Swapping side chains on a minibinder for an alpha/beta fold hydrolase

The target is an alpha/beta fold hydrolase from Cytophagales, possibly a single domain of it.

Target sequence: MKEDYRKWYSRHLGRDIEMLVFGHWGYPVLVFPTTMGRYYEAKDFKLTEAARGHIEAGRVKLYCIDSTDRDSWYARHLPPGTQIYNHTLYDRMVNDELVPQLQRECGVHKIGVTGCSFGGFQALNFAFRHPDKVAHLWTMGAATLAPSPPL

Starting binder sequence: QINFDFKSDNPELRFLALEFQDALSNLKRYKSKEDIEKAEKILDKFAESAIEFFAPFSDDDDVEELEEIVKEAKKELKEYIKKKQ

Backbone model:
């Protein structure tokens, strides 16, 4: 299974952000980490291995992005206004910097989003904020595992 | 427009109220009617997930207040969709 490590400077975050990409072709699916998780967590927890058949068949290409939830959702030491500001920077990075990579590489306008547990919450949040960018939404471990029709 | 008067001292629930306010404001400012209709269909599931992850450490009054904010958010989206006809 093809595996590609990526890192780029995010203008919205003002720092480097990291990602693992699995597959060479297919429908692009953005995978969010669970609580305080990292871009490599889907590999370490065998999610990417469980999807190997779909990935190698060219049906899906997984984009496992890092999270900044420790600076927002779980930064309980910060004022709520600062927490939301930090989340908006992450949201802008995903929408303006990451989604275009998925769109260009896979030739689609709308993408899939998914994640396990809190990663499913992050996928729901992105789909709610950017319904124009999302065709399919799955939340795993929250009893929602089937792809939805295009939104 | 949406200005949630969240009374709880719970920082996590205050953050969630600010998140709903910011997300709704951006939808109304930048997204088409069709996109807002899609977001309205997602809202219940997003709100349920938010309650699942952030309310277990809150008392019943905090959870009820968050649920009222969600109801108001849904009402605002439905009214905004009607105005866009």
């Amino acid at each position: 299974m093809k595996e590609d490590y990526r890192k780029w400077y995010s203008r919205h975050l003002g720092r480097d952000i990291e990602m693992l990409v699995f597959g060479h072709w297919g429908y692009p699916v953005l995978v969010f980490p669970t609580t305080m998780g990292r871009y490599y967590e889907a590999k370490d927890f065998k999610l990417t291995e469980a999807a190997r058949g779909h990935i190698e068949a060219g049906r899906v290409k997984l984009y496992c992005i890092d999270s900044t939830d420790r600076d927002s959702w779980y930064a309980r030491h910060l004022p709520p206004g600062t927490q939301i500001y930090n989340h908006t920077l992450y949201d802008r990075m995903v929408n303006d910097e990451l989604v275009p990579q998925l769109q260009r590489e896979c030739g689609v306008h709308k993408i899939g989003v998914t994640g396990c547990s809190f990663g499913g919450f992050q996928a729901l949040n992105f789909a709610f904020r950017h319904p124009d960018k999302v065709a399919h939404l799955w939340t795993m471990g929250a009893a929602t595992l089937a792809p939805s029709p295009p939104l | 427009q949406i200005n949630f008067d969240f009374k709880s001292d719970n920082p996590e629930l205050r953050f969630l109220a600010l998140e709903f306010q910011d997300a709704l404001s951006n939808l109304k400012r930048y997204k088409s009617k069709e996109d807002i209709e899609k977001a309205e269909k997602i809202l219940d599931k997003f709100a349920e997930s938010a309650i699942e992850f952030f309310a277990p450490f809150s008392d019943d009054d905090d959870v009820e207040e968050l649920e009222e904010i969600v109801k108001e958010a849904k009402k605002e989206l439905k009214e905004y969709i009607k105005k866009k006809q």

All structures and binding changes here come from a prediction model, not from measurement.

What happens with histidine in place of Phe15 and aspartate in place of Ala23? Both sit in the binder's first helix, Phe15 against the target's Ser72, Trp73, Gln83 and Ile84, and Ala23 against its Phe128 and Arg129.

Prediction: The variant scores far below the parent sequence. Both positions keep their partners, and Asp23 even forms a salt bridge with Arg129, but the binder's Leu27 loses the target's Phe128 and Pro131. Burying polar groups beside greasy surfaces may cost more than the bridge repays.

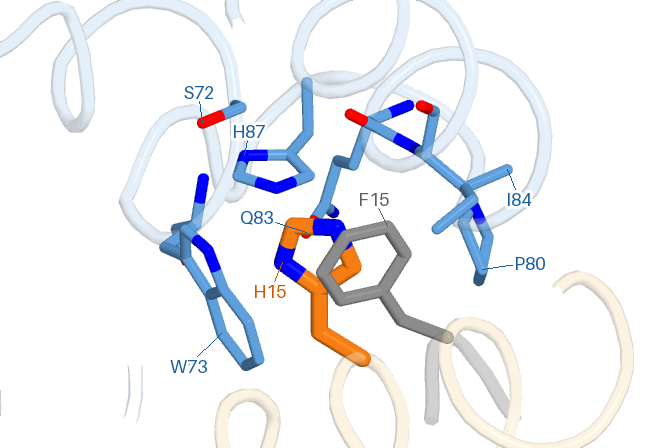
Histidine in place of Phe15 near the target's Trp73, Gln83 and Ile84, with the old side chain gray, the new one orange and target residues blue. The close-ups each come from a single predicted structure, whose polar contacts are dashed; the text counts only contacts that most of the models share.

How do arginine in place of Lys31 and leucine in place of Ile42 fare? The binder's Lys31, in a loop, forms a salt bridge with the target's Asp132, while Ile42, in the second helix, touches the target's Ala127, Phe128 and Leu151.

Prediction: The pair is predicted to impair binding. Arg31 keeps the bridge and adds hydrogen bonds to the target's His130 and Arg129 backbone, but Leu42 misses Phe128. Isoleucine's branching may fit that spot better.

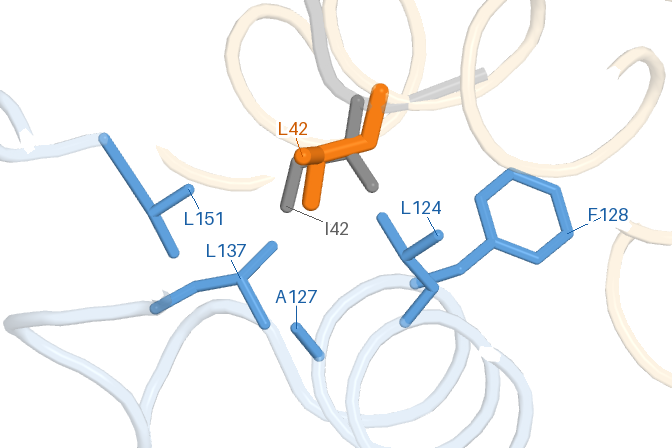
Leucine in place of Ile42, near the target's Ala127, Phe128 and Leu151.

What about tryptophan in place of Phe15, with isoleucine in place of Phe46? The binder's Phe15 lies by the target's Trp73 and Ile84, and Phe46, in the second helix, spans the target's Phe121, Leu124, Asn125 and Phe128.

Prediction: This is a large predicted loss. Trp15 additionally reaches the target's His87, but Ile46 retains only Leu124 and Phe128, and the binder's Ala50 and Phe54 also leave Phe121. A hollow at 46, crowding at 15, or both could be responsible.

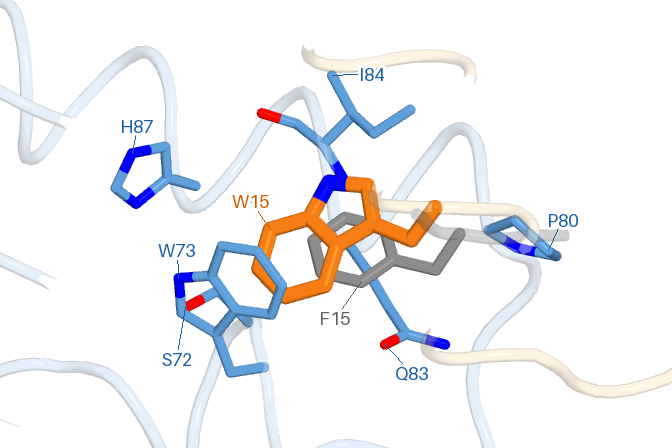
Tryptophan in place of Phe15, near the target's Trp73, Ile84 and His87.

What follows from aspartate in place of Asn26 and leucine in place of Lys38? The binder's Asn26, in the first helix, grazes the target's Arg129. Lys38, in the second, meets the target's Pro131 and Leu151, close to its like-charged Lys110.

Prediction: The variant scores level with the parent sequence, which is kept. Asp26 pairs with Arg129, and Leu38 removes the repulsion but loses Leu151. These effects may cancel or simply be small.

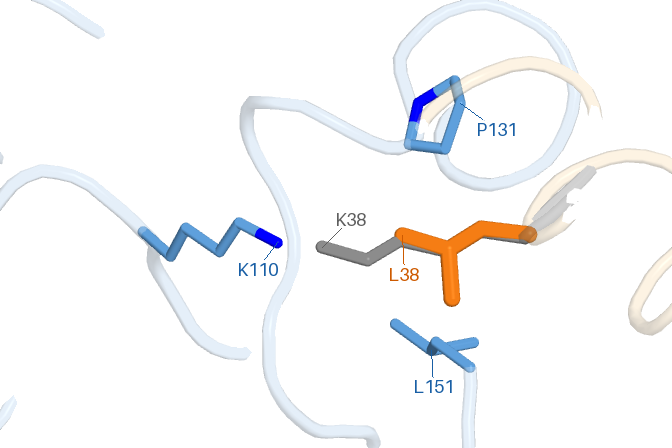
Leucine in place of Lys38, near the target's Lys110, Pro131 and Leu151.

How does methionine in place of Phe53 do? This ring in the binder's second helix rests against the target's Ser117, Phe118 and Phe121.

Prediction: Binding is predicted to stay about the same, and the swap is not kept. Met53 reaches all three partners, suggesting that a long nonpolar chain can stand in for the ring.

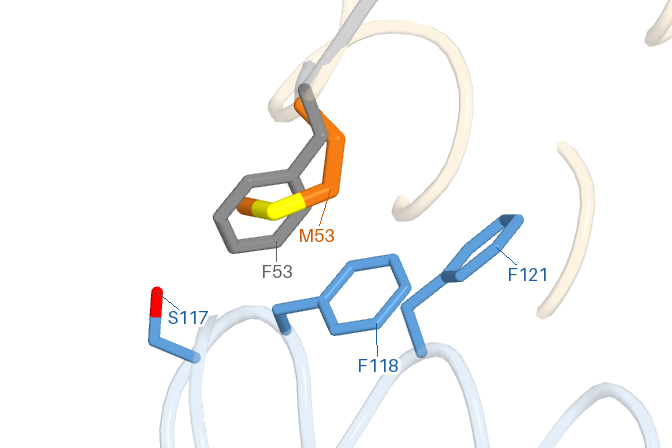
Methionine in place of Phe53, beside the target's Ser117, Phe118 and Phe121.

What comes of methionine in place of Ala39 and tryptophan in place of Phe54? In the binder's second helix, Ala39 touches the target's Phe128, and Phe54 sits among its Trp73, Tyr74, Phe118 and Phe121.

Prediction: The variant is inferior by the score. Met39 adds the target's Pro131, but Trp54 loses Phe121, and the binder's Leu27 comes away from Phe128 and Pro131. Extra bulk at either site may disturb an already close fit.

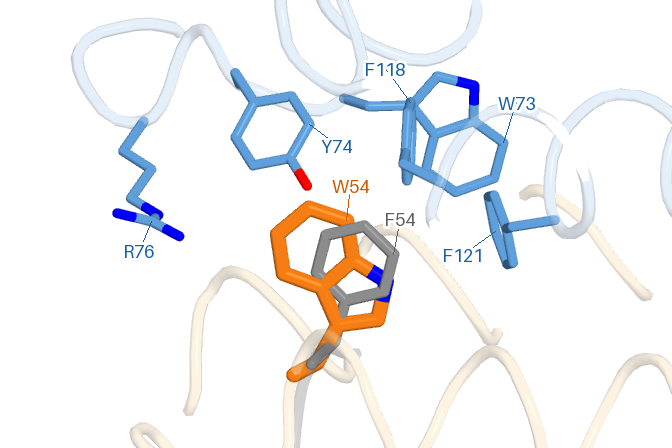
Tryptophan in place of Phe54, near the target's Trp73, Tyr74, Phe118 and Phe121.

What about glutamate in place of Ile42 and valine in place of Phe53? The binder's Ile42 contacts the target's Ala127, Phe128 and Leu151, and Phe53 its Ser117, Phe118 and Phe121.

Prediction: The swaps are predicted to diminish binding sharply. The model cannot place the binder reliably, so no new contacts can be read. Putting a charge in one nonpolar patch while shortening the reach into another plausibly undermines both.

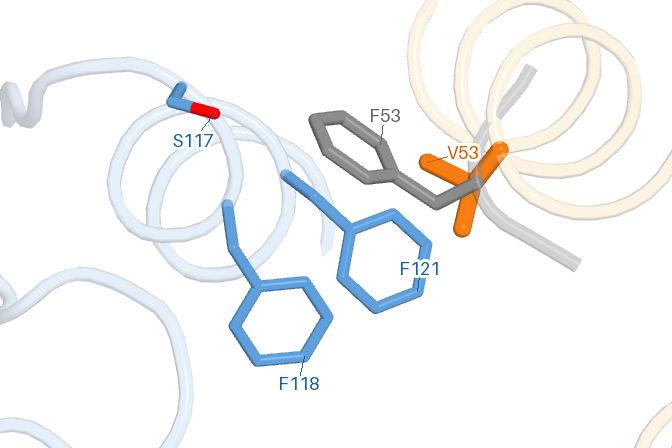
Valine in place of Phe53 near the target's Ser117, Phe118 and Phe121, with the variant overlaid on the earlier design's pose.

What do glutamate in place of Pro56 and asparagine in place of Phe57 bring? Both lie in the loop after the binder's second helix, and neither has a lasting contact with the target.

Prediction: The pair is predicted to improve binding, and this variant becomes the parent sequence. The new residues also stay clear of the target, while the binder's Phe15 trades the target's Ser72 for Pro80. The contacts do not explain the gain, though polar residues may suit this loop better.

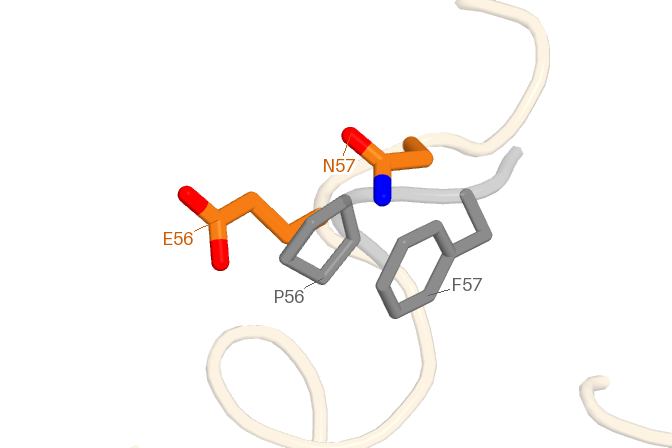
Glutamate in place of Pro56 and asparagine in place of Phe57, with no target residue near enough to draw.

How about valine in place of Lys31 and phenylalanine in place of Ile42? The binder's Lys31 still pairs with the target's Asp132, and Ile42 still meets its Ala127, Phe128 and Leu151.

Prediction: The variant falls far below the parent sequence by the score. Val31 touches the target's Pro131 and Asp132 but cannot form a salt bridge. Phe42 trades Leu151 for the target's Pro131 and Leu137, and the binder's Ala39 and Phe46 lose Phe128. The larger ring may wedge its neighbors away, compounding the lost bridge.

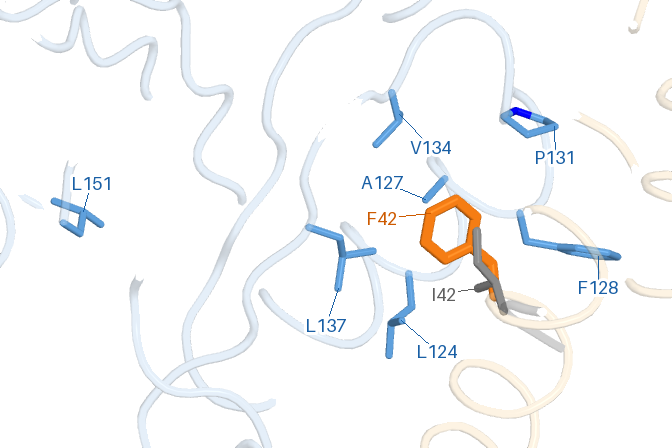
Phenylalanine in place of Ile42, near the target's Ala127, Phe128, Pro131 and Leu137.

What happens with isoleucine in place of Leu18 and lysine in place of Glu19? In the binder's first helix, Leu18 touches the target's Pro80. Glu19 lies against the target's Trp73, hydrogen bonds to its Asn125 and forms a salt bridge with its Arg129.

Prediction: A large loss is predicted. The binder shifts, Ile18 moves to the target's Ile84, and Lys19 brushes Asn125 with its positive charge near Arg129. Turning attraction into repulsion is the likeliest cause, although the two swaps are not separated.

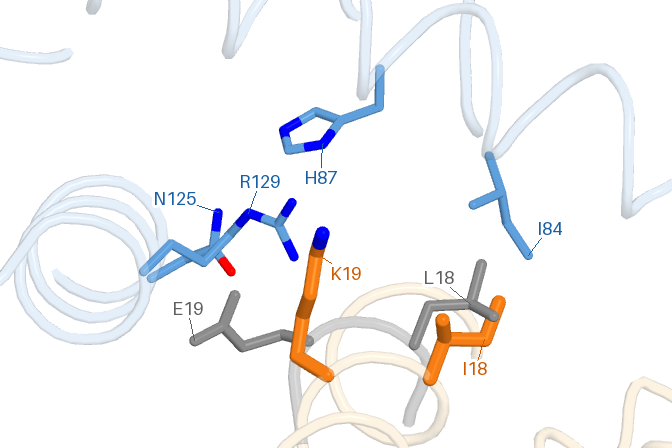
Isoleucine in place of Leu18 and lysine in place of Glu19 near the target's Ile84, Asn125 and Arg129, with the old binder overlaid on the new pose.

How do glutamine in place of Phe53 and methionine in place of Leu77 compare? The binder's Phe53 covers the target's Ser117, Phe118 and Phe121, and Leu77, in the third helix, reaches the target's Phe128.

Prediction: The variant scores below the parent sequence. Met77 holds on to Phe128, but Gln53 keeps only Phe121, and the binder's Phe54 loses the target's Trp73 and Tyr74. Glutamine is about as long as the tolerated methionine, so its polarity may be the problem.

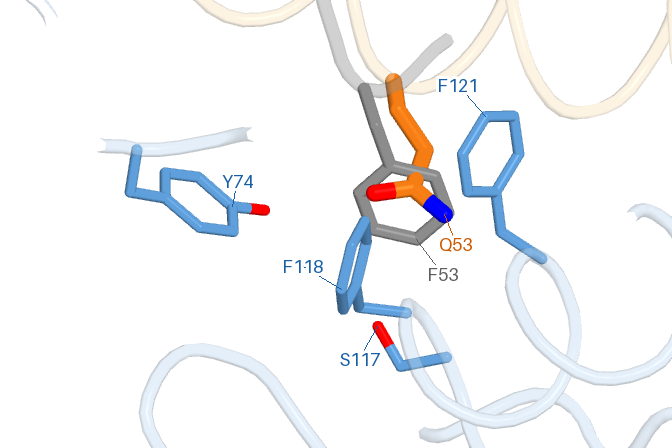
Glutamine in place of Phe53, near the target's Ser117, Phe118 and Phe121.

What about tyrosine in place of Arg14? This residue of the binder's first helix leans on the target's Pro80.

Prediction: The score is essentially unchanged, and the parent sequence stays. Tyr14 also meets Pro80, so the contact seems not to require a positive charge.

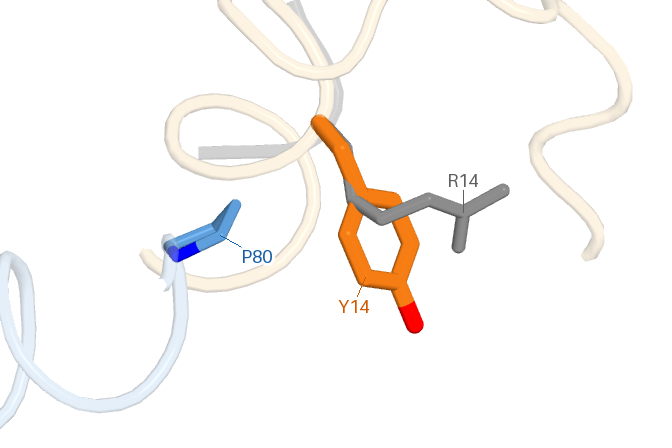
Tyrosine in place of Arg14, beside the target's Pro80.

What results from glutamate in place of Asp22 and histidine in place of Phe46? Asp22, in the binder's first helix, forms a salt bridge with the target's Arg129, and Phe46 covers the target's Phe121, Leu124, Asn125 and Phe128.

Prediction: The swaps are predicted to diminish binding. Glu22 loses the bridge despite keeping the charge. His46 retains all four partners and adds a hydrogen bond to Asn125, but its polar ring may suit this mostly greasy patch less well. Either swap could account for the drop.

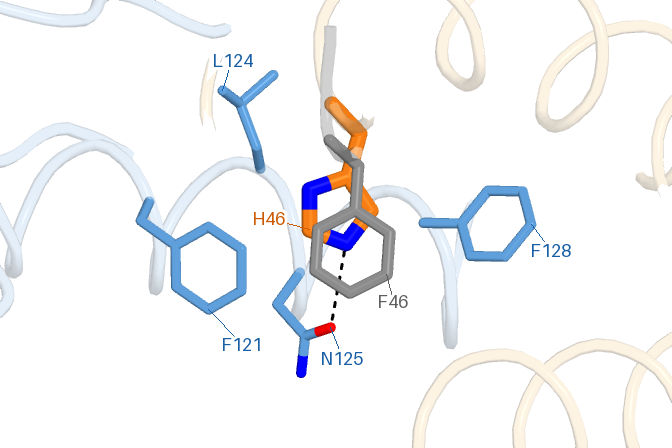
Histidine in place of Phe46, among the target's Phe121, Leu124, Asn125 and Phe128.

How does phenylalanine in place of Ala39 fare? The binder's alanine sets its methyl group against the target's Phe128.

Prediction: The variant is far inferior by the score. Phe39 still touches Phe128, but the binder's Leu27 loses that ring and its Ala23 loses the target's Arg129. Leu27 also gave way in the variant containing Met39, which suggests there is little spare room here.

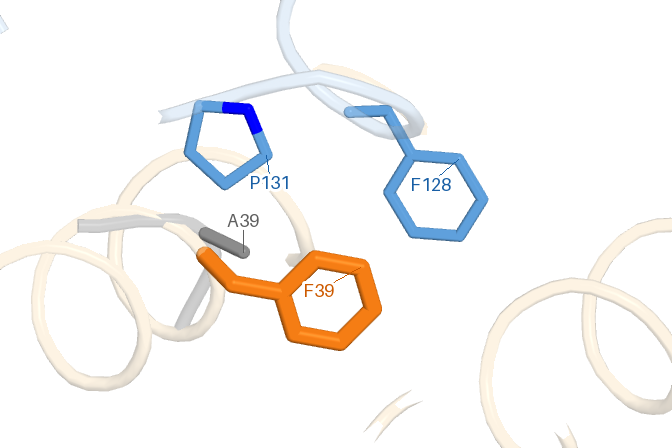
Phenylalanine in place of Ala39, near the target's Phe128 and Pro131.

What about leucine in place of Phe46 and serine in place of Ala50? One turn apart in the binder's second helix, both touch the target's Phe121, and Phe46 also meets its Leu124, Asn125 and Phe128.

Prediction: This is a predicted loss. Leu46 reaches the same four residues, while Ser50 only skims Phe121 and the target's Leu145. A smaller side chain at 46 and a hydroxyl at 50 may each loosen the nonpolar fit.

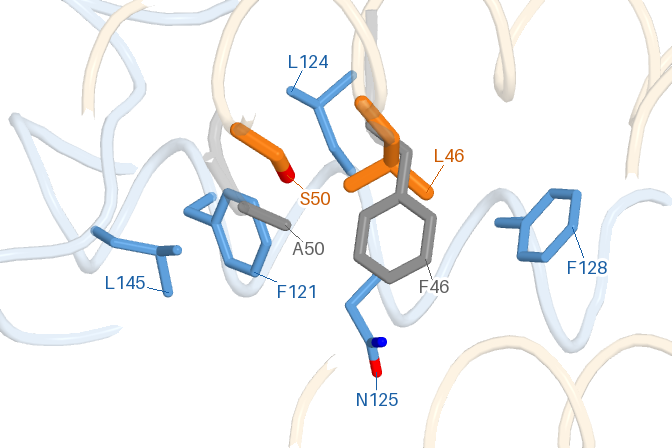
Leucine in place of Phe46 and serine in place of Ala50, near the target's Phe121, Leu124 and Phe128.

What does valine in place of Phe15 do? In the parent sequence, this binder ring contacts the target's Trp73, Pro80, Gln83 and Ile84.

Prediction: The swap is predicted to boost binding and joins the parent sequence. Val15 keeps all four partners, so the list of contacts does not explain the gain. A compact nonpolar group may let the helix settle more comfortably, consistent with the poor showing of the variants containing histidine or tryptophan here.

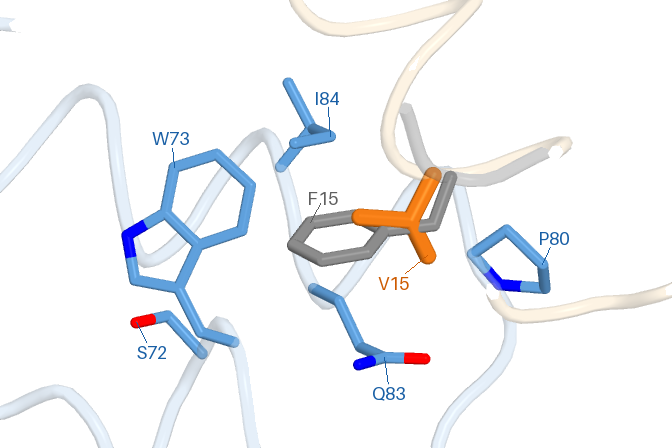
Valine in place of Phe15, near the target's Trp73, Pro80, Gln83 and Ile84.

What happens with glutamate in place of Val15 and serine in place of Glu19? The binder's Val15 nestles among the target's Trp73, Pro80, Gln83 and Ile84, while Glu19 engages its Trp73, Asn125 and Arg129.

Prediction: The pair is predicted to impair binding severely. Glu15 touches the target's Trp73 and Phe118 but approaches its negative Asp69, and Ser19 keeps only Trp73. The variant probably suffers both from a misplaced charge and from losing the hydrogen bond and salt bridge at 19.

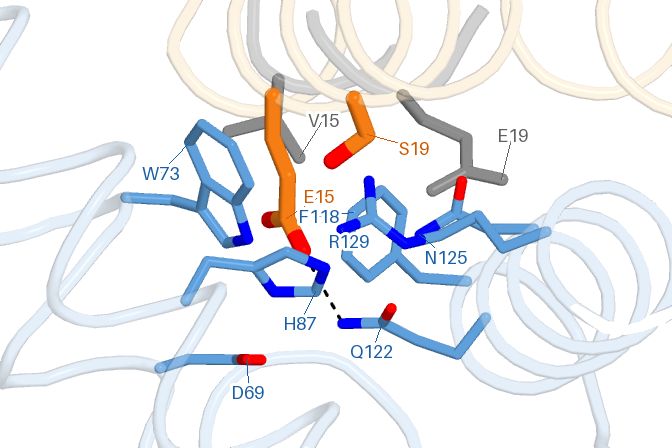
Glutamate in place of Val15 and serine in place of Glu19 near the target's Asp69, Trp73 and Arg129, with the old binder overlaid on the new pose.

How about histidine in place of Arg14? The binder's arginine still rests against the target's Pro80.

Prediction: The variant scores below the parent sequence. His14 touches Pro80 too, as the tolerated tyrosine did, so the contacts leave the difference unexplained.

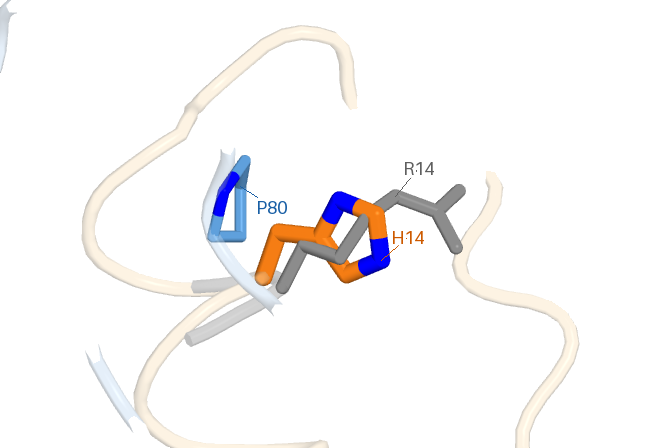
Histidine in place of Arg14, beside the target's Pro80.

The best design overall carries valine in place of Phe15, glutamate in place of Pro56 and asparagine in place of Phe57. It scores far above the starting binder, and its interface is modelled with confidence.

Final binder sequence: QINFDFKSDNPELRVLALEFQDALSNLKRYKSKEDIEKAEKILDKFAESAIEFFAENSDDDDVEELEEIVKEAKKELKEYIKKKQ

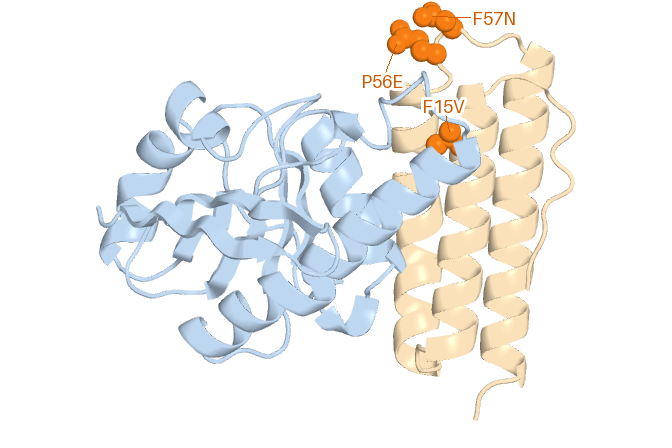
The final complex, with the target pale blue, the binder pale orange and the side chains that differ from the start as orange spheres.

The predictions favor a closely fitted nonpolar face over the target's Phe118, Phe121 and Phe128. On the binder, that means isoleucine at 42, phenylalanine at 46 and 54, phenylalanine or methionine at 53, and small alanines at 39 and 50. Position 15 does best with compact valine against the target's Trp73 and Ile84. Around this face, the predictions favor keeping the binder's Glu19 and Asp22 paired with the target's Arg129, and its Lys31 with the target's Asp132, along with arginine or tyrosine at 14 and polar loop residues at 56 and 57.

They disfavor bulk at 39, polar or charged groups in the nonpolar patches, and loss of the acid at 19. Apart from those at 14, 15, 39 and 53, these preferences rest only on paired swaps and are less certain. Throughout, an added hydrogen bond or salt bridge does not lift a variant's predicted binding when the surrounding fit suffers.